# Shaping a minibinder for a DUF2948 protein

The surface we are looking at is a stretch of β-strands, bordered by short helices and loops, where hydrophobic patches lie among charged side chains. It belongs to a DUF2948 domain-containing protein from Candidatus Paracaedibacteraceae, and a 67-residue minibinder covers it.

The target: MDTHKLKPLKLIAKDLEDLQILAAHLQDAILPFMSMQYDAETKTFRALANRFCWEHVEMEFEGDPLYHRVHSGLEIHNVDKVLHKGFDLTNEAQDYNLLTLHGEIEGAIHLVFSGGSEIRVETDDIHLHLGDVQHPWPTRHKPKHIHEHLEDLKDVS

The starting binder: QLEKELEEALKNPKKYAPDQWKKSKDGGWGEIEGIESSDLSSIQKLIEKFFDEIEENFKDEIIAKDQ

In silico complex, binder last:
């Protein structure tokens, strides 16, 4: 298996269209609570992301689907304030599953997590950076459902 | 090597600085206060080093819609 040949992602979002592209790449990414931080001196919000490699979802190994994850960094620049809702501040080891991010005209970027947690980043000038750090690792699990058990649901309806 | 240190630190979350995450008074939005470099916890310093490596490793950035 040739995971070392997978090209690392390095993308910049400068507007709402770019933001939607980053959101697609970050769907079902896993963000550790402790990795989210805001630096007011540089106006930068940062988070680490265990990203599912959607760009390689069609790959196979020995005739079977093989999926990949990679460690990535998300930076949001030009940030004036960061707000949070729904996080468990007593469980610092908790990971949060990112569902989407989206922008509001002239004011904010929202990160929406499964379970109802949310980050609101206040900014007037969209500038995000998404970058993979190292080569991906393989996994058999595709986010949302492990397809080998989806047929079991037909038995109970 | 740095990735291994970060993964180990995230598994053992001692000395994280949670006071930057202010609680909401009424169940609404709380604020994350900015952290100064002089006040960084050990895990926060590792995170900054991680992002420094991202900047060093990827010089040819592509605007997402141009990909």

Every structure here is predicted, and every effect comes from computing the interface rather than measuring it. Each trial mutates the baseline, our best binder so far.

## 1. Y16Q and I62F

We begin in the binder's loops, where Y16 rests on target M34 and I62 makes backbone hydrogen bonds with target K10 and I12. Carrying Y16Q and I62F, the modelled complex appears more stable. Q16 only grazes target E92, while F62 keeps the I12 bond and lies against K10 and I12. That added packing may help, though we cannot separate the mutations. Both enter the baseline.

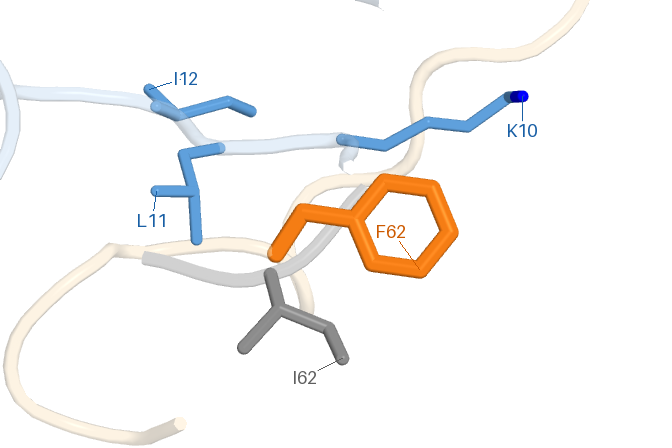
I62F beside target K10, L11 and I12, with the old side chain gray, the new one orange and the target blue. The close-ups each come from a single predicted structure, whose polar contacts are dashed; only those that persist from model to model count as bonds in the text.

## 2. K22F and K23H

Binder K22 bonds through its backbone to target H84, and K23 brushes target L89. The prediction for K22F with K23H: a worse binder. The backbone bond survives and H23 settles against L89, so these contacts leave the decline unexplained.

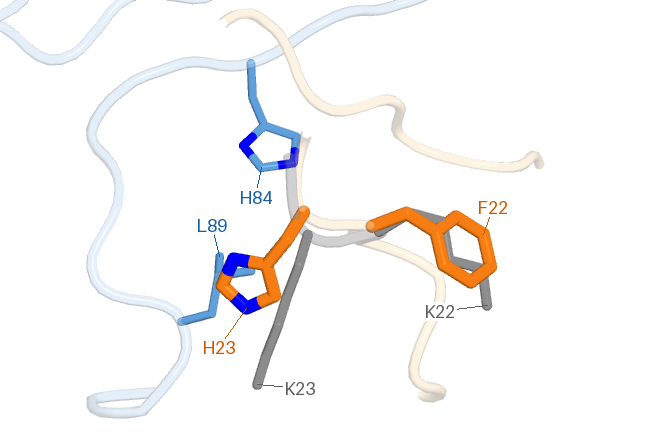
K22F and K23H near target H84 and L89.

## 3. I35V and I54A

Binder I35 touches target Q37 and pairs its backbone with Y38; I54, in the second helix, touches target V133. Here we assess I35V with I54A, and predicted binding is stronger than the baseline's. A54 has no steady contact, but V35 adds a backbone bond to target A40. Perhaps the smaller side chain lets the loop sit closer. We keep both.

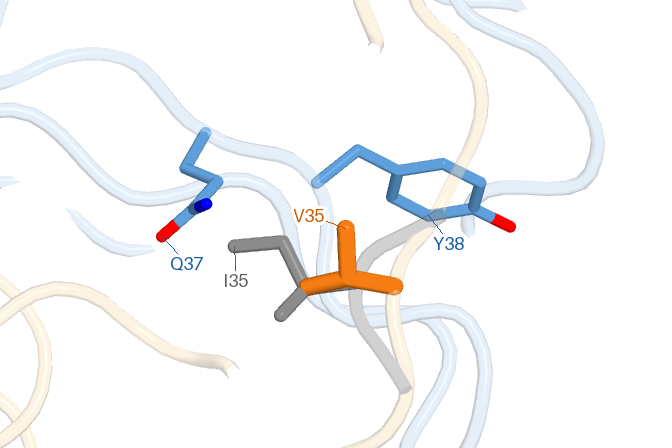
I35V beside target Q37 and Y38.

## 4. E36D and I47F

Binder E36 skims target D39 and E41, while helical I47 lies on target R46, A47 and L48. In simulations, the E36D and I47F variant binds far less favorably. D36 sits near the like-charged E41, F47 loses A47, and the binder's first helix sheds contacts. Repulsion and crowding are both plausible.

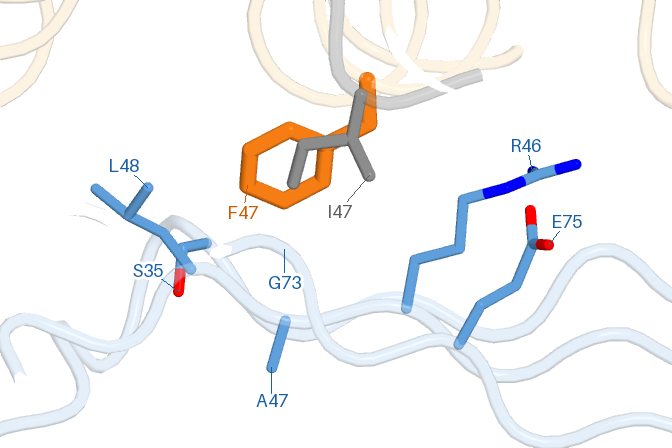
I47F among target R46, A47 and L48.

## 5. S37P and F51Q

Binder S37 hydrogen-bonds to target D39 and E41. F51, in the second helix, covers target G73, E75 and H129 through G131. With S37P and F51Q, the predicted complex is much less stable. Proline loses the loop's hydrogen bonds. Glutamine bonds to the G73 backbone but leaves H129 through G131, probably a poor trade.

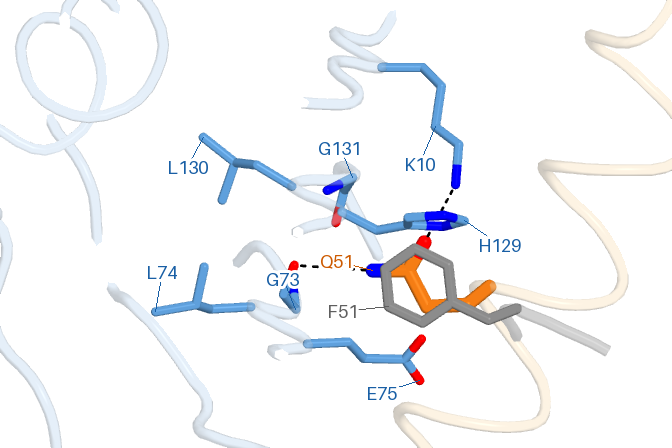
F51Q near target G73, E75 and H129 through G131.

## 6. Q44N and E61F

Binder Q44 hydrogen-bonds to the backbone of target S35 and R46; E61, in a loop, has no steady partner. Q44N with E61F: a better binder, by prediction. N44 retains the S35 bond, and F61 reaches target K10, L11, I12 and G131. Covering that largely nonpolar patch could explain the gain, although neither mutation is tested alone. Both join the baseline.

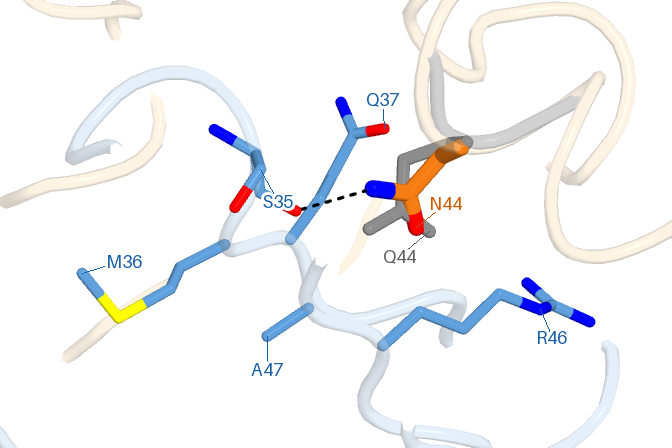
Q44N beside target S35, Q37 and R46.

## 7. W21F and F50L

Binder W21 nestles among target F33, M36, H84, F87, L89 and I119, while F50 spans target G131 through V133. For W21F with F50L, computed binding is weaker than the baseline's. F21 loses F87 and I119, and L50 holds only V133. Both side chains seem too small for their sites.

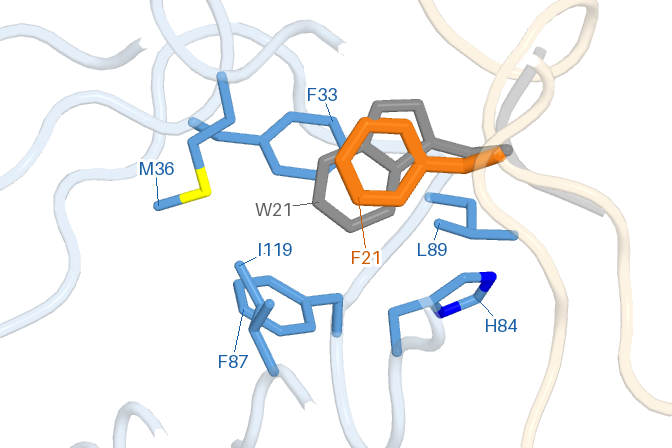
W21F among target F33, M36, H84, F87, L89 and I119.

## 8. P18K and W21F

Now W21F comes with P18K, replacing a loop proline that rests on target F33. In simulations, this variant binds far less favorably. K18 turns to target E92, and F21 again misses I119. The steeper drop suggests that proline matters more than F50 does in this setting, perhaps by shaping the loop.

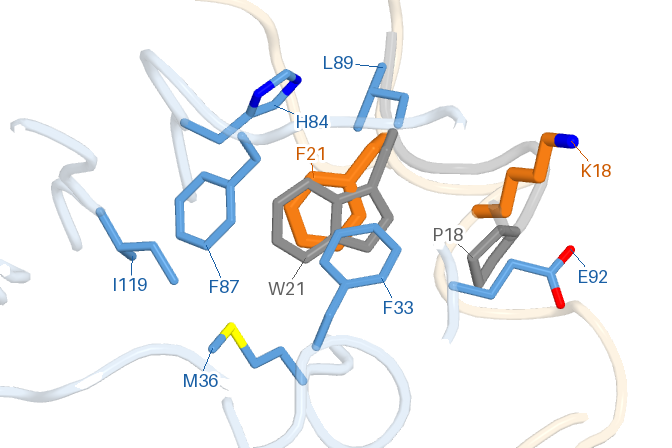
W21F and P18K near target F33, E92 and I119.

## 9. A9F and E48D

Binder A9 has no lasting contact; E48 lies along target R46 and forms a salt bridge with it. Carrying A9F and E48D, the modelled complex appears much less stable. F9 reaches target M34, but neighboring binder L10 loses target L48. D48 keeps the bridge without the packing, so charge pairing alone may be insufficient.

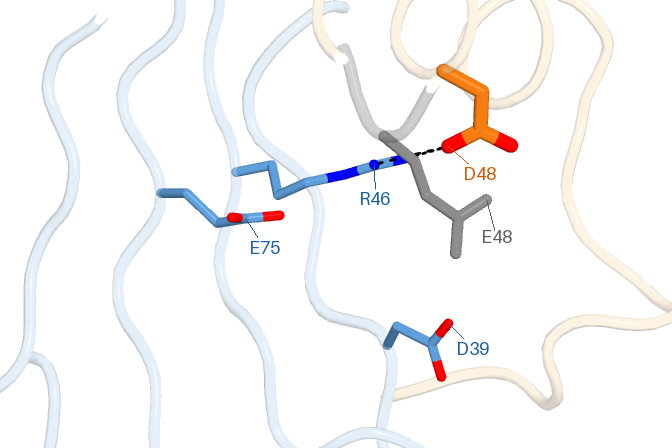
E48D near target D39, R46 and E75.

## 10. W29K and F61R

Binder W29 spreads over target L83, H84, K85, H110, E118 and R120, and F61 covers the patch around target I12. W29K with F61R: a far worse predicted binder. The model cannot place it reliably, so we have no new contacts to read. Plausibly, positive charges are poor substitutes for rings beside target lysines and arginine.

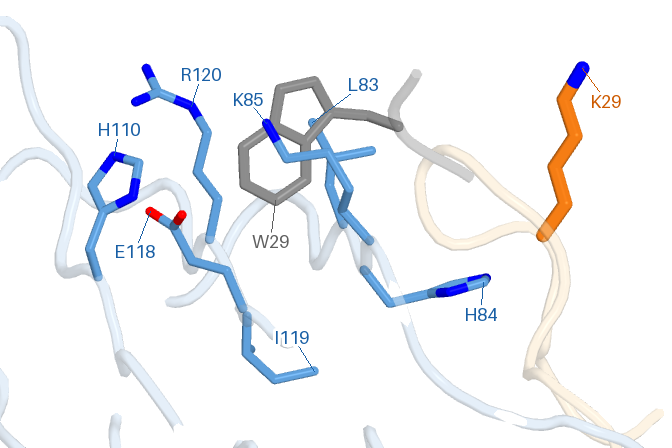
W29K, overlaid on the baseline pose, near target L83, K85 and R120.

## 11. V35F and S37T

Binder V35 bonds to the backbone of target Y38 and A40, and S37 to target D39 and E41. When we assess V35F with S37T, predicted binding is much weaker. All those bonds persist, though T37 no longer nestles against E41. The contacts do not explain so large a loss.

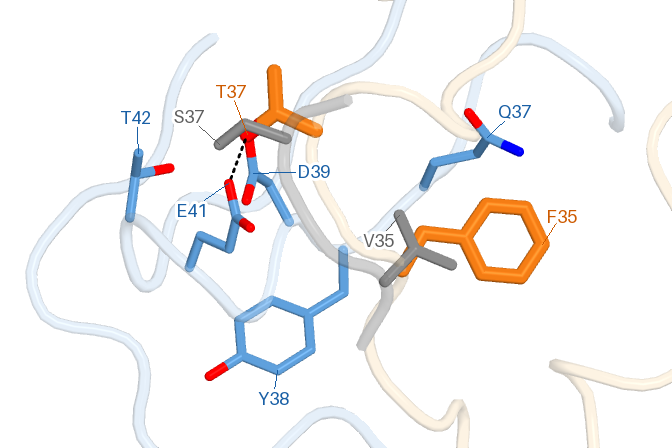
V35F and S37T along target Q37 through T42.

## 12. W29L and N44Q

We return to binder W29, over target L83 through K85, and N44, bonded to target S35. In simulations, W29L with N44Q binds far less favorably, and its placement is uncertain. Since glutamine at 44 was compatible with earlier baselines, losing tryptophan is the likelier cause.

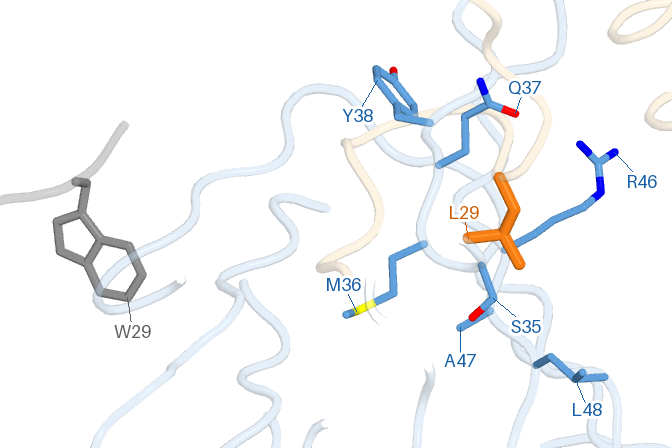
The W29L variant, overlaid on the baseline pose, with target S35 through Y38 and R46 through L48.

## 13. K14Y and F51N

Binder K14 has no consistent partner, whereas F51 spans target G73 to G131 across neighboring strands. With K14Y and F51N, the computed complex is much less stable. Y14 scarcely meets target M34, and N51 keeps only E75, adding a hydrogen bond. Again, an amide seems unable to replace the ring's coverage.

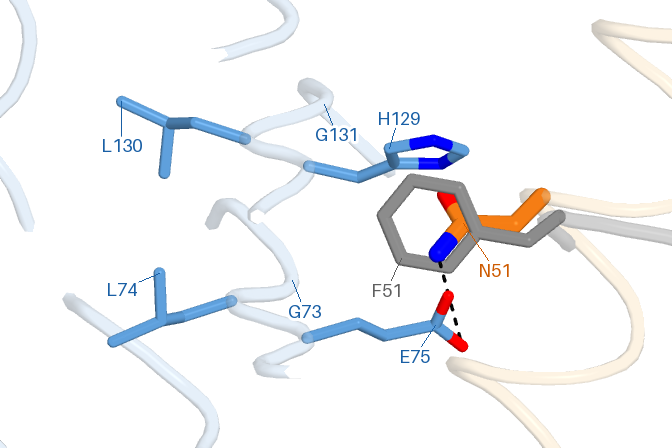
F51N near target G73, E75 and H129.

## 14. S37R and F51Y

Again we change binder S37, bonded to target D39 and E41, and F51, over target G73 and G131. S37R with F51Y: predicted to be a worse binder. R37 loses serine's hydrogen bonds. Y51 bonds to both glycine backbones but loses L130. Retaining a similar ring may explain why the drop is milder than with the amides.

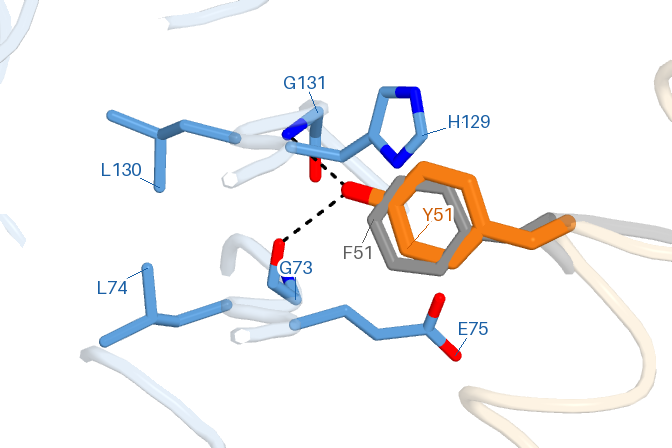
F51Y beside target G73, H129 and G131.

## 15. P18I and E31M

Binder P18 touches target F33, and E31, on the binder's strand, lies against target K81 and L83. For P18I with E31M, expected binding is much weaker, and no reliable arrangement emerges. Losing the proline's rigidity or an acid beside K81 could be responsible.

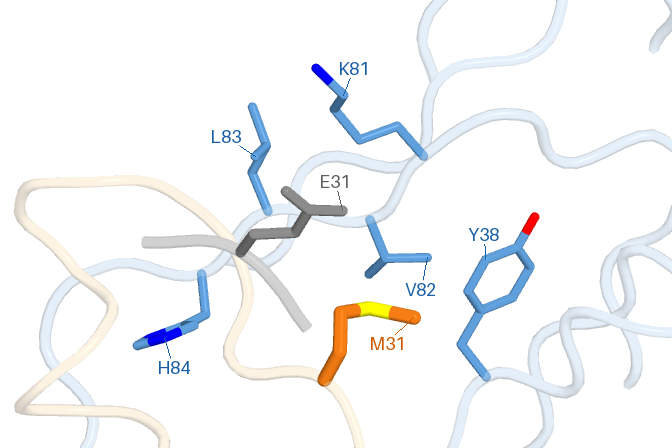
E31M, overlaid on the baseline pose, near target K81 and L83.

## 16. I32W and L40K

Binder I32 pairs its backbone with target V82 and touches H84; L40 touches target D39. In simulations, I32W with L40K binds far less favorably. W32 reaches target M36 and F45 while binder W21 loses M36, suggesting competition for space. K40 gains a salt bridge to D39 but approaches the positive target R46.

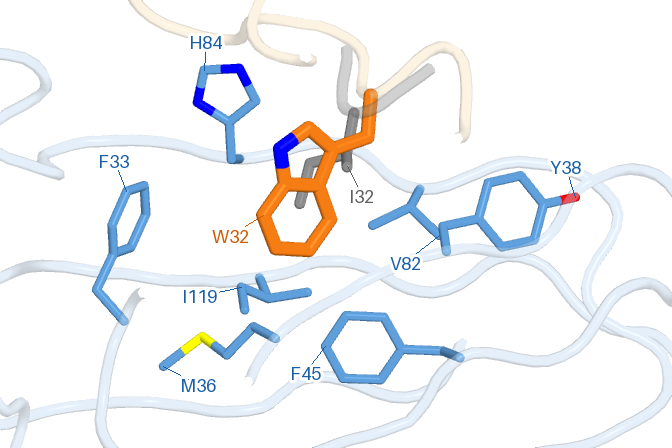
I32W among target M36, F45, V82 and H84.

## 17. E33D and K65Q

Binder E33 just brushes target Y38, and K65 forms salt bridges with target D15 and D18. Carrying E33D and K65Q, the modelled complex appears less stable. D33 remains peripheral, while Q65 substitutes neutral hydrogen bonds and loses target E17. This acidic patch probably prefers a positive partner.

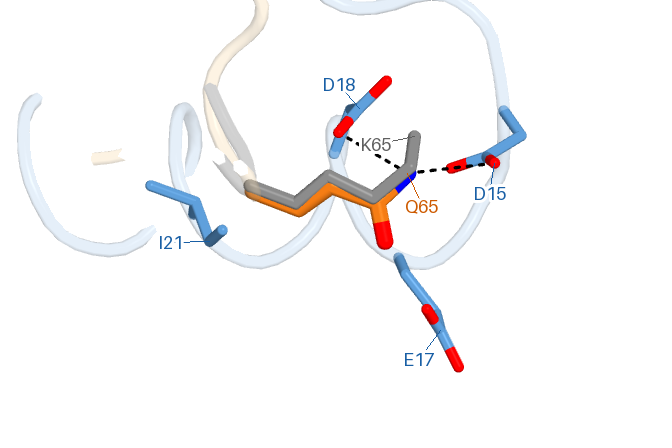
K65Q beside target D15, E17 and D18.

## 18. L10F and F51W

Binder L10, in the first helix, touches target L48, and F51 covers the site around target G73 and H129. L10F with F51W: a far worse binder in the model. F10 moves to target P32, M34 and S35. W51 shifts toward target R46 and L48, abandoning H129 through G131. The larger rings may force the binder to reseat.

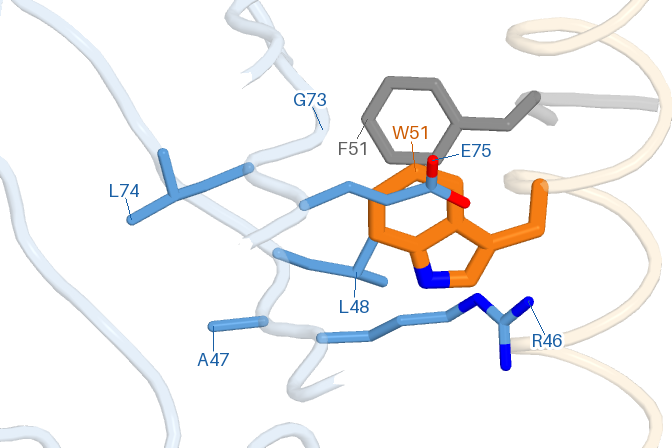
F51W near target R46, L48, G73 and E75, with the old binder overlaid on the new pose.

## What this target wants

Our best design comes from trial 6 and carries Y16Q, I35V, Q44N, I54A, E61F and I62F. It has a confidently modelled interface and is predicted to bind far better than the start.

Its sequence: QLEKELEEALKNPKKQAPDQWKKSKDGGWGEIEGVESSDLSSINKLIEKFFDEAEENFKDFFIAKDQ

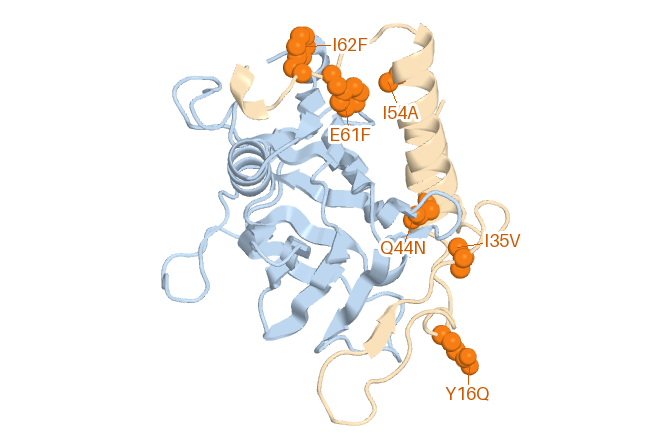
The final complex, with the target pale blue, the binder pale orange and the changed side chains as orange spheres.

Because mutations come in pairs, individual preferences remain inferences. The predictions favor aromatic anchors fitted to their sites: binder W21 in the hollow by target F33 and I119, W29 across target L83 through K85, and phenylalanines at binder 50, 51 and 61 around target G131.

They also favor backbone pairing by binder G30, I32, V35, F62 and A64, with compact side chains at 32 and 35, proline at 18 and isoleucine at 47. Among polar binder residues, they favor S37 by target D39 and E41, N44 by target S35, E48 by target R46, and K65 by target D15 and D18.

What they discourage is shrinking the anchors, trading ring coverage for a hydrogen bond, or adding bulk where the binder already fits closely.